The target was a DUF167 domain-containing protein from Sphingomonas.

Target sequence: MNQSNNNGGLPFAADADGVTLAVRVTPRASRTEIVGVRDMTDGRLALAVRVASPPAEGKANAALIDFLADTLGIARSAINLRAGTSARLKLVRVSGDGPALAARLAALVGV

Starting Fv, with its heavy chain (HC) and light chain (LC) each numbered sequentially: VH: QVQLQESGPGLVEPSGTLSLTCAVSGGSISEIYFYTWVRQTPGTGLEWIGEIFAEVLETYNPSLKSRVTISVDKSKNQFSLKLSSVIAADTAAYYCARGDLDDEYKPYWGQGTLVTVSS VL: DIQMTQSPSSLSASVGDRVSITCRASQNRYGSVNWYQQKPGKAPKLLINATSRLQSGVPSRVSGSGSGTDFTLTISSLQSEDFATYYCQQKNFFQSTFGQGTKVEIK

A model of the two together, with the target as the first chain:
Amino acid sequence: MNQSNNNGGLPFAADADGVTLAVRVTPRASRTEIVGVRDMTDGRLALAVRVASPPAEGKANAALIDFLADTLGIARSAINLRAGTSARLKLVRVSGDGPALAARLAALVGV
Amino acid sequence: QVQLQESGPGLVEPSGTLSLTCAVSGGSISEIYFYTWVRQTPGTGLEWIGEIFAEVLETYNPSLKSRVTISVDKSKNQFSLKLSSVIAADTAAYYCARGDLDDEYKPYWGQGTLVTVSS
Amino acid sequence: DIQMTQSPSSLSASVGDRVSITCRASQNRYGSVNWYQQKPGKAPKLLINATSRLQSGVPSRVSGSGSGTDFTLTISSLQSEDFATYYCQQKNFFQSTFGQGTKVEIK
Repeated sequence: MNQSNNNGGLPFAADADGVTLAVRVTPRASRTEIVGVRDMTDGRLALAVRVASPPAEGKANAALIDFLADTLGIARSAINLRAGTSARLKLVRVSGDGPALAARLAALVGV
Repeated sequence: QVQLQESGPGLVEPSGTLSLTCAVSGGSISEIYFYTWVRQTPGTGLEWIGEIFAEVLETYNPSLKSRVTISVDKSKNQFSLKLSSVIAADTAAYYCARGDLDDEYKPYWGQGTLVTVSS
Repeated sequence: DIQMTQSPSSLSASVGDRVSITCRASQNRYGSVNWYQQKPGKAPKLLINATSRLQSGVPSRVSGSGSGTDFTLTISSLQSEDFATYYCQQKNFFQSTFGQGTKVEIK
């Protein structure tokens, strides 16, 4: 749990050992891509990601993990779904150099 | 229709533990919802205490984090608040709430319960 | 931590007046705010989520706007049922913060 990292409401926060990331996944896209940061209905933000996969939860989850690993330049084994495995909103833990990973994520969403 | 109701002792001695339960009816506790505690004093207004999501992600107000625990009991369809080492400033009305993050936001609130910390 | 500062802390107004309440985040703010109304002895009632989206049953005289660090709740023609305390709220996955509240009183 990463309670001390407040980044103005962005959907990711770092500690020394990694980043925790909130992702809203849309399956059945023509290609896998980060769409951007989107408001949730209660005012918090999520990273919106489209995945080129069927809506079956195992396939969408695998596509998301593959995409994040490639995009962040890290091993798939460093990425764990902590919550929301069967939901479109997912909480993802990415192990590694937390500050560096957070900087990469910020650059990817233009902040 | 989902309803939430707070319960617990209304009077707690200083240095003791404030312990409240929120009973959920008209629906089941589920990993897709956020379960939240908020309190209110005349001097401070509304103060977010913390919440639990997906039964695994607990987040707390930094000013309270060393003294607070929120937990879920699915078998009783309840979630709970414990606040340890209470002081007079913890005297407040305590509310529980449930929210979701999907297409239509419709939070449910309990009616609140007053807890007094008195010597 | 993000702090939400509401202004004013209280105001006096008459039925028919236009009132505005502002909320400012202490640092760069990504995302939106919610607005609550609360009457004595009652739970807070959500009026607006996502900065400007009215909740079902909220009259159209109530509106919200803003972005970045500055947000406004406006009541275009105050009615007797609008005398209450109003709170803004921001959320993220790591914490939530309410403003300190604005009490709207009969002049």

All structures and binding effects described here were predicted computationally, not measured.

Step 1 combined HC E51P, A54G and Y105F, and ranked far worse than the starting design, which remained the template. HC E51 had formed a salt bridge with target R44, HC A54 had grazed target A83, and HC Y105 had rested against target T41 and D42. The mutant could not be placed reliably on the target. Proline removed a charge and may have strained the backbone, but its effect was not isolated.

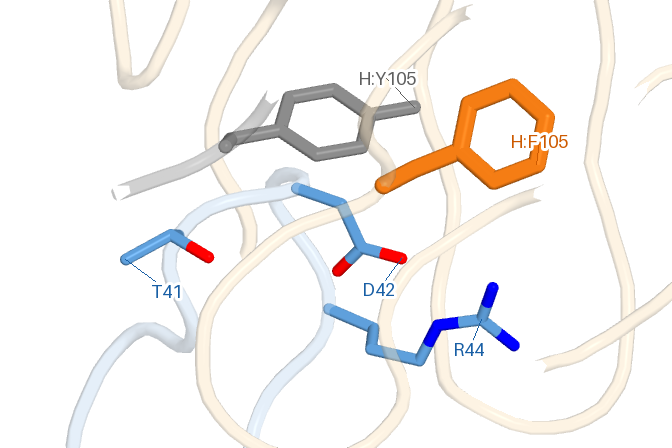
HC Y105F laid onto the earlier design's pose near target T41, D42 and R44, with the old side chain gray, the new one orange and target residues blue. Throughout, dashed lines are the polar contacts of just the one model drawn; the text follows the consensus of the predictions, so the two can differ.

In step 2, LC K91A and N92S were predicted to improve binding. LC K91 had paired with target D42 but also sat close to the positive target R44. Alanine only brushed that loop, so relief of repulsion or crowding may have outweighed the lost salt bridge. LC S92 kept the asparagine's contact with target G9 and its backbone hydrogen bond to target R44, while LC S32 gained a hydrogen bond to target D39. Both mutations entered the template.

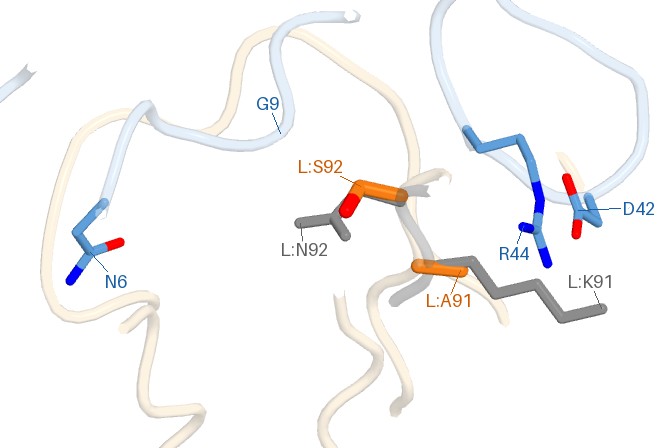
LC K91A and N92S with target N6, G9, D42 and R44.

Step 3 tried HC F53I and A54S with LC S32D, and computed binding went down sharply. Isoleucine largely gave up the HC F53 ring's packing against target L89 and L91, and HC S54 found no lasting partner. LC S32 had hydrogen-bonded to target D39, whereas aspartate put two negative charges together. Either lost hydrophobic contact or repulsion could explain the drop.

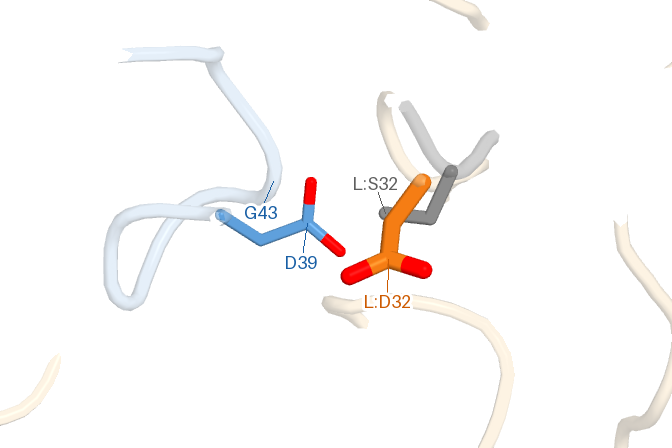
LC S32D beside target D39 and G43.

Step 4, HC L57V with LC F94L, scored far below the template. HC L57 had leaned on target L91, and LC F94 in CDR-L3 had covered target P11, F12, A13 and T20. Both replacements were smaller and may have underfilled those sites, though there was no dependable model of the complex to check.

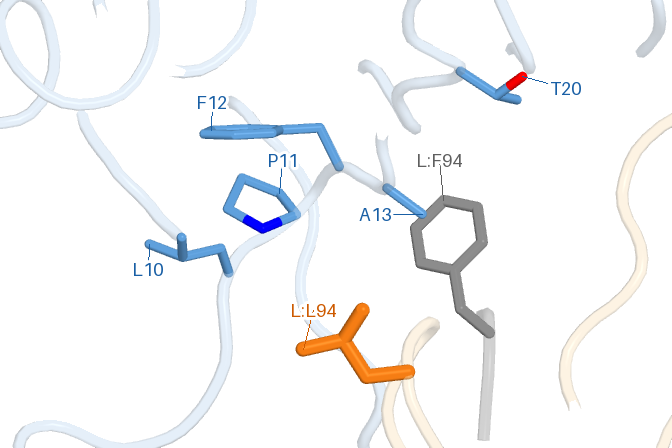
LC F94L with target P11, F12, A13 and T20.

HC L101R and LC S92I, in step 5, were far inferior by the score. HC L101 in CDR-H3 had nestled against target M40, D42 and R44, and LC S92 against target G9. The mutant's binding geometry was uncertain. Arginine may have been repelled by target R44, or the branched isoleucine may have crowded the serine's site.

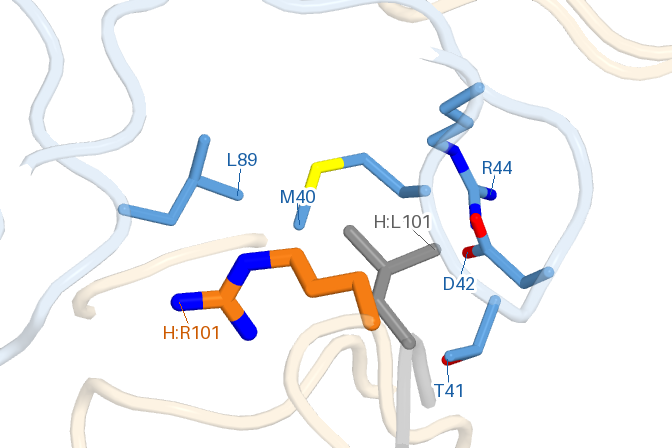
HC L101R among target M40, D42, R44 and L89.

Step 6 introduced HC I29D and P107D with the reversion LC S92N, and ranked much worse. Neither HC position held a steady target contact before or after, and LC N92 kept the backbone bond to target R44. Yet the binder shifted, separating HC F53 from target L89 and HC L57 from target L91. The aspartates may have acted indirectly by reshaping their loops.

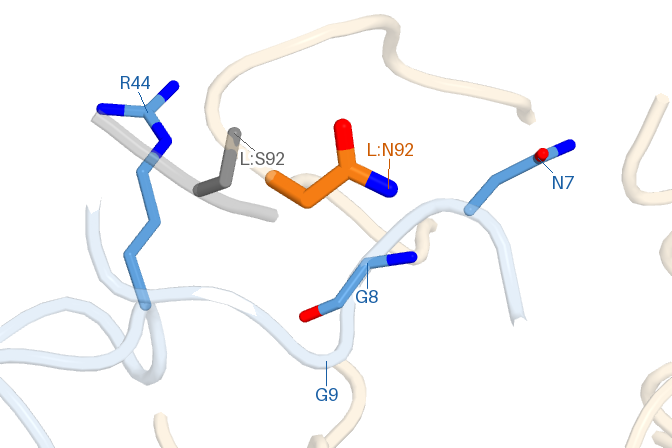
LC S92N near target G8, G9 and R44.

Step 7 made HC F34E and D102N plus LC N34K and S92Y, a set predicted to impair binding. HC E34 traded aromatic packing for a salt bridge to target R44, but lay near target D42. LC K34 mirrored it, pairing with target D42 while approaching target R44. With opposite charges so close on this loop, each attraction apparently brought a repulsion. The binder also moved, and HC 102 and LC 92 lost their backbone bonds to target T41 and R44, respectively.

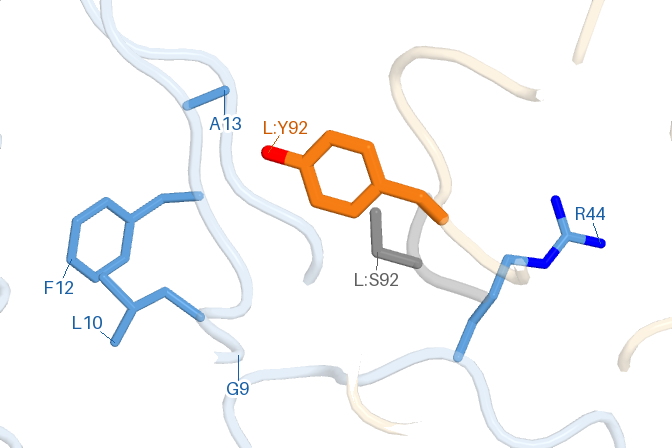
LC S92Y with target L10, F12, A13 and R44.

With HC D103T and LC F94K in step 8, computed binding fell steeply. HC 103 only skimmed target T41 in either form. LC K94, however, held none of the ring's contacts with target P11, F12, A13 and T20. Putting a charged side chain at that largely nonpolar patch was the likelier cause.

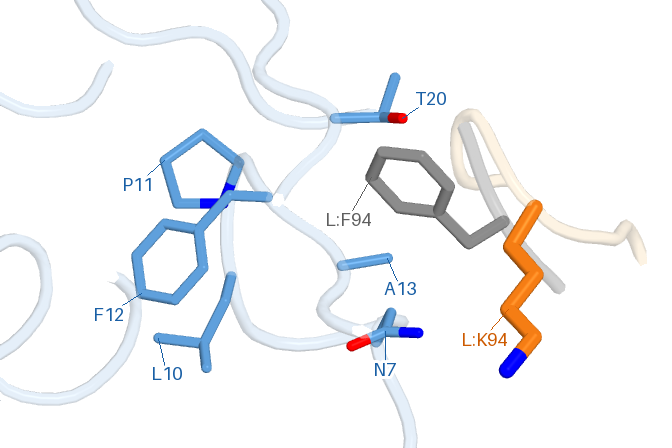
LC F94K alongside target P11, F12, A13 and T20.

Step 9 brought HC Y33N and G99S together with LC Q95G, and scored above the template. None of the old residues had engaged the target steadily, and among the new ones only HC S99 grazed it, at target R44, so direct contacts explained little. Elsewhere, LC S32 and A50 gained hydrogen bonds to the backbone of target G43 and T41, while CDR-H3 lost some hold on that loop. All three mutations were carried forward.

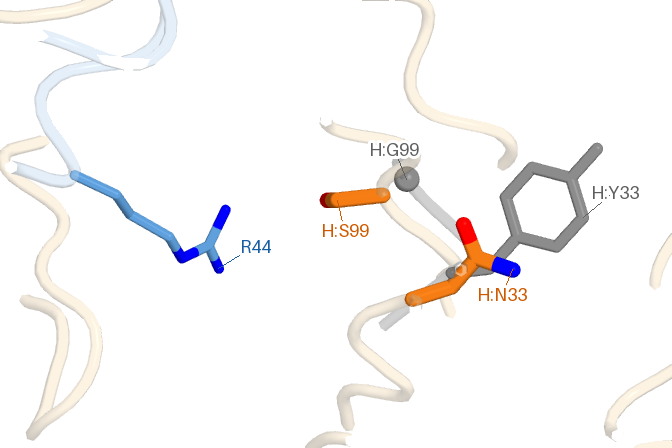
HC G99S and Y33N with target R44.

Step 10 paired HC L57I with LC G31P and ranked far worse. HC I57 still reached target L91 and added target R82, while LC P31 settled against target L45. However, the binder shifted and the neighboring LC S32 lost its hydrogen bonds to target D39. Proline may have denied CDR-L1 a conformation that glycine allowed.

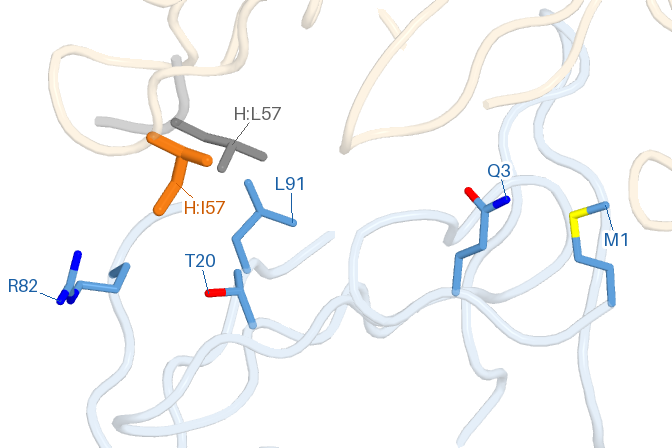
HC L57I near target T20, R82 and L91.

In step 11, HC E51Q and LC Y30L left computed binding about the same. Glutamine replaced the salt bridge to target R44 with a hydrogen bond. LC L30 lay against target L45, whereas tyrosine had touched target G8, L10 and V111. The exchanges could have been neutral or could have offset each other, and the template stayed as it was.

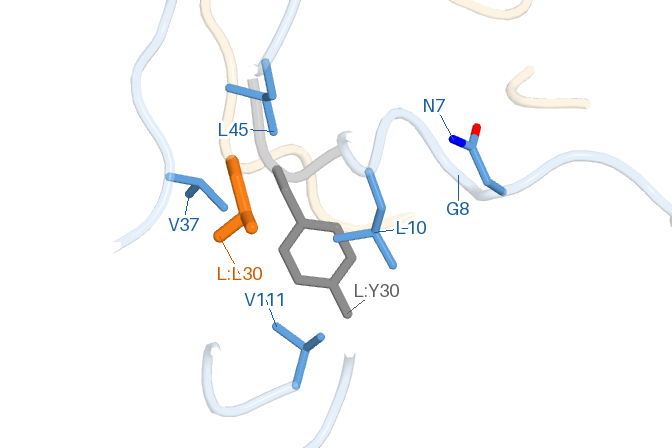
LC Y30L with target G8, L10, L45 and V111.

Step 12, combining HC I32M, E51Q and E58P with LC R29I, was superior by the score. The longer, flexible HC M32 reached target A87 and L89, where isoleucine had made no stable contact, and HC Q51 again hydrogen-bonded to target R44. HC P58 exchanged a backbone bond with target M1 for packing against target N2, while HC Y60 gained backbone bonds to target N2 and S4. LC I29 gave up the arginine's bond to target G43. Added hydrophobic contact and a better-held target N-terminus were plausible reasons, though no single mutation could be credited. This became the template.

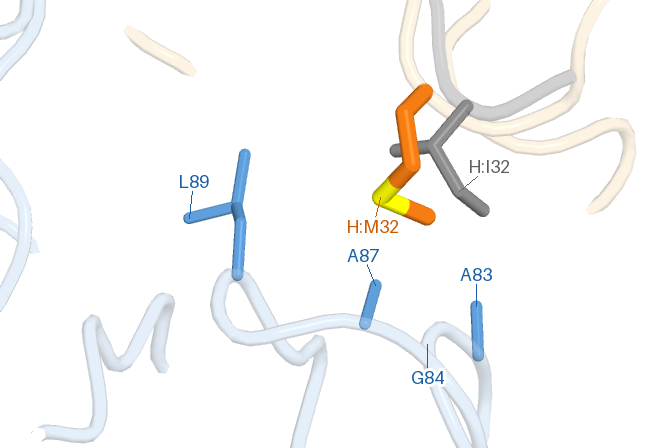
HC I32M beside target A83, G84, A87 and L89.

Step 13 tested LC I29H and S96Y, which scored far below the template. Both positions made only glancing contact with the target's N-terminal segment, before and after. The binder nevertheless moved, losing the HC Q51 bond to target R44 and HC F53 packing against target L89. The tyrosine's bulk may have displaced it.

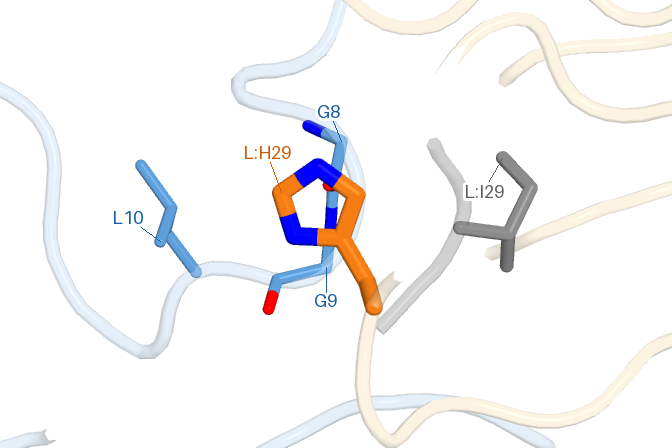
LC I29H near target G8, G9 and L10.

Computed binding went down in step 14, with LC Y30R, S92N and G95Q. LC R30 kept contact with target L10 but lost target G8 and V111. The two reversions each removed a hydrogen bond to target N6, suggesting that small residues in CDR-L3 helped accommodate the target's N-terminal segment.

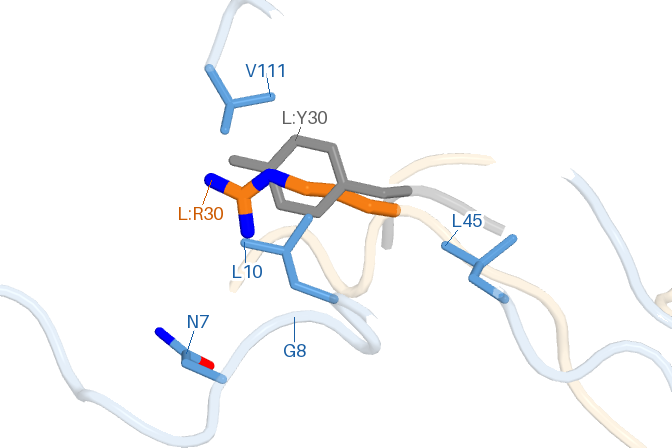
LC Y30R with target G8, L10 and V111.

Step 15 joined LC R53Y to F94L and was predicted to impair binding greatly. LC 53 lost only a faint contact with target T41. LC L94 retained target A13 but let go of target P11, F12 and T20, along with backbone bonds to target S4 and N5. Hydrophobicity alone seemed insufficient at a site that suited a broad aromatic ring.

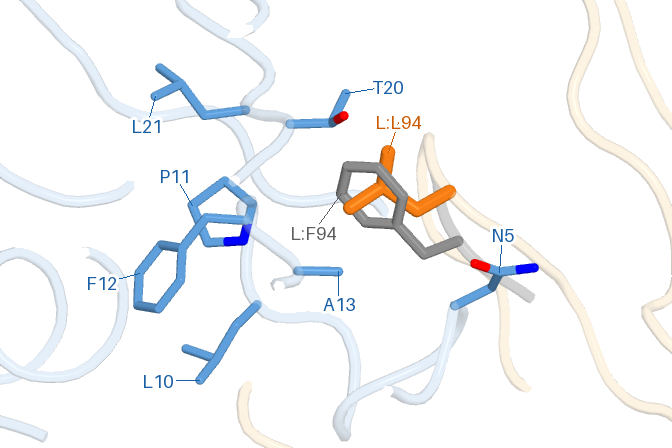
LC F94L among target N5, P11, F12, A13 and T20.

In step 16, HC L57Y and Y60S with LC S92E and S96T ranked much worse. HC Y57 added target T20 and R82 to its contacts, but HC S60 lost the backbone pairing with target N2 and S4. LC E92 lost the bond to target N6, and LC 96 remained marginal. A loosened target N-terminus may have outweighed the extra packing.

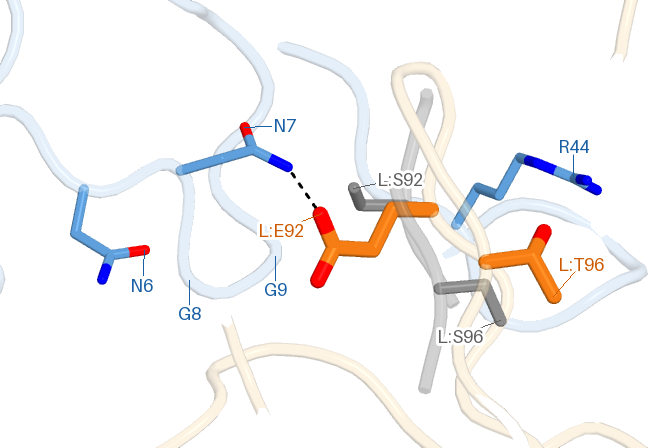
LC S92E and S96T with target N6, G9 and R44.

Step 17, HC L101F with LC S96Y, was inferior by the score. HC F101 kept the leucine's contact with target M40 and added target R44 and L89, while LC Y96 hardly engaged the target. Meanwhile, HC M32 lost target A87 and HC Y60 lost target N2. The extra bulk may have gained local contact at the expense of the wider fit.

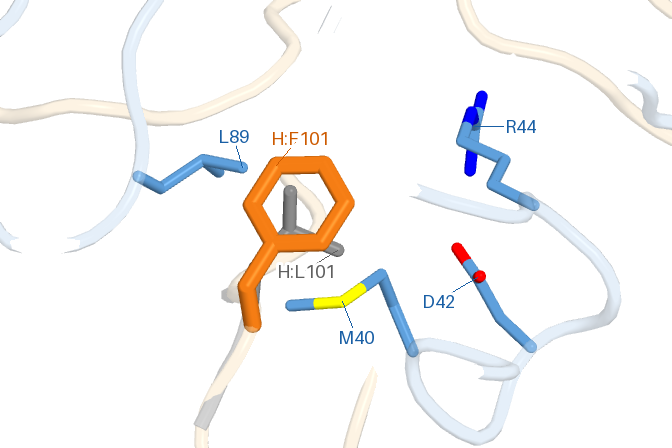
HC L101F beside target M40, D42, R44 and L89.

The best design was the template from step 12, which ranked far better than the start. It carried HC I32M, Y33N, E51Q, E58P and G99S, and LC R29I, K91A, N92S and Q95G, and its interface was predicted with confidence.

Final sequence: VH: QVQLQESGPGLVEPSGTLSLTCAVSGGSISEMNFYTWVRQTPGTGLEWIGQIFAEVLPTYNPSLKSRVTISVDKSKNQFSLKLSSVIAADTAAYYCARSDLDDEYKPYWGQGTLVTVSS VL: DIQMTQSPSSLSASVGDRVSITCRASQNIYGSVNWYQQKPGKAPKLLINATSRLQSGVPSRVSGSGSGTDFTLTISSLQSEDFATYYCQQASFFGSTFGQGTKVEIK

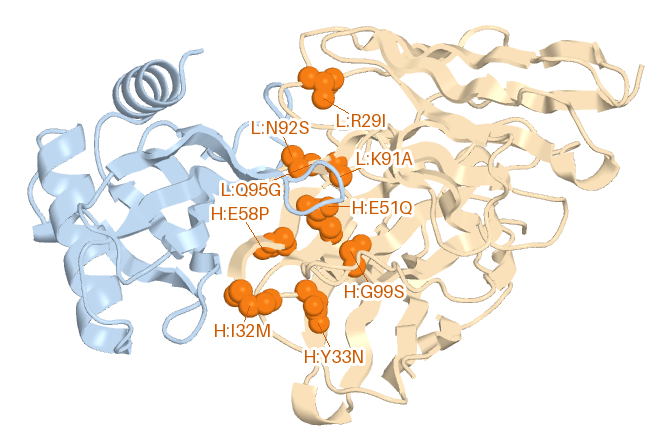
The whole final complex, with the target pale blue, the binder pale orange and side chains that differ from the start as orange spheres.

Around the target's D39 to R44 loop, the predictions favored mostly neutral partners: hydrogen bonds from LC S32, N34 and N49, and packing from HC F34, L101 and Y105 and a small LC A91. Either glutamate or glutamine at HC 51 served target R44. The target's nonpolar surfaces favored aromatic rings at LC F94, over target P11 to A13, and at LC F93 and HC F53, around target L89. HC M32 and L57 extended that hydrophobic cover to target A87 and L91. The target's N-terminal segment was held by backbone bonds from HC Y60 and LC Y30, and by the small LC S92 and G95.

The predictions disfavored new charges beside target D39, D42 or R44, extra bulk at LC 92 or 96, and proline at HC 51 or LC 31. Every variant that replaced LC F94 or HC L57 ranked far worse. Because mutations always came in groups, these preferences remained inferences, but together they favored preserving the fit across all these patches over adding contacts at any one.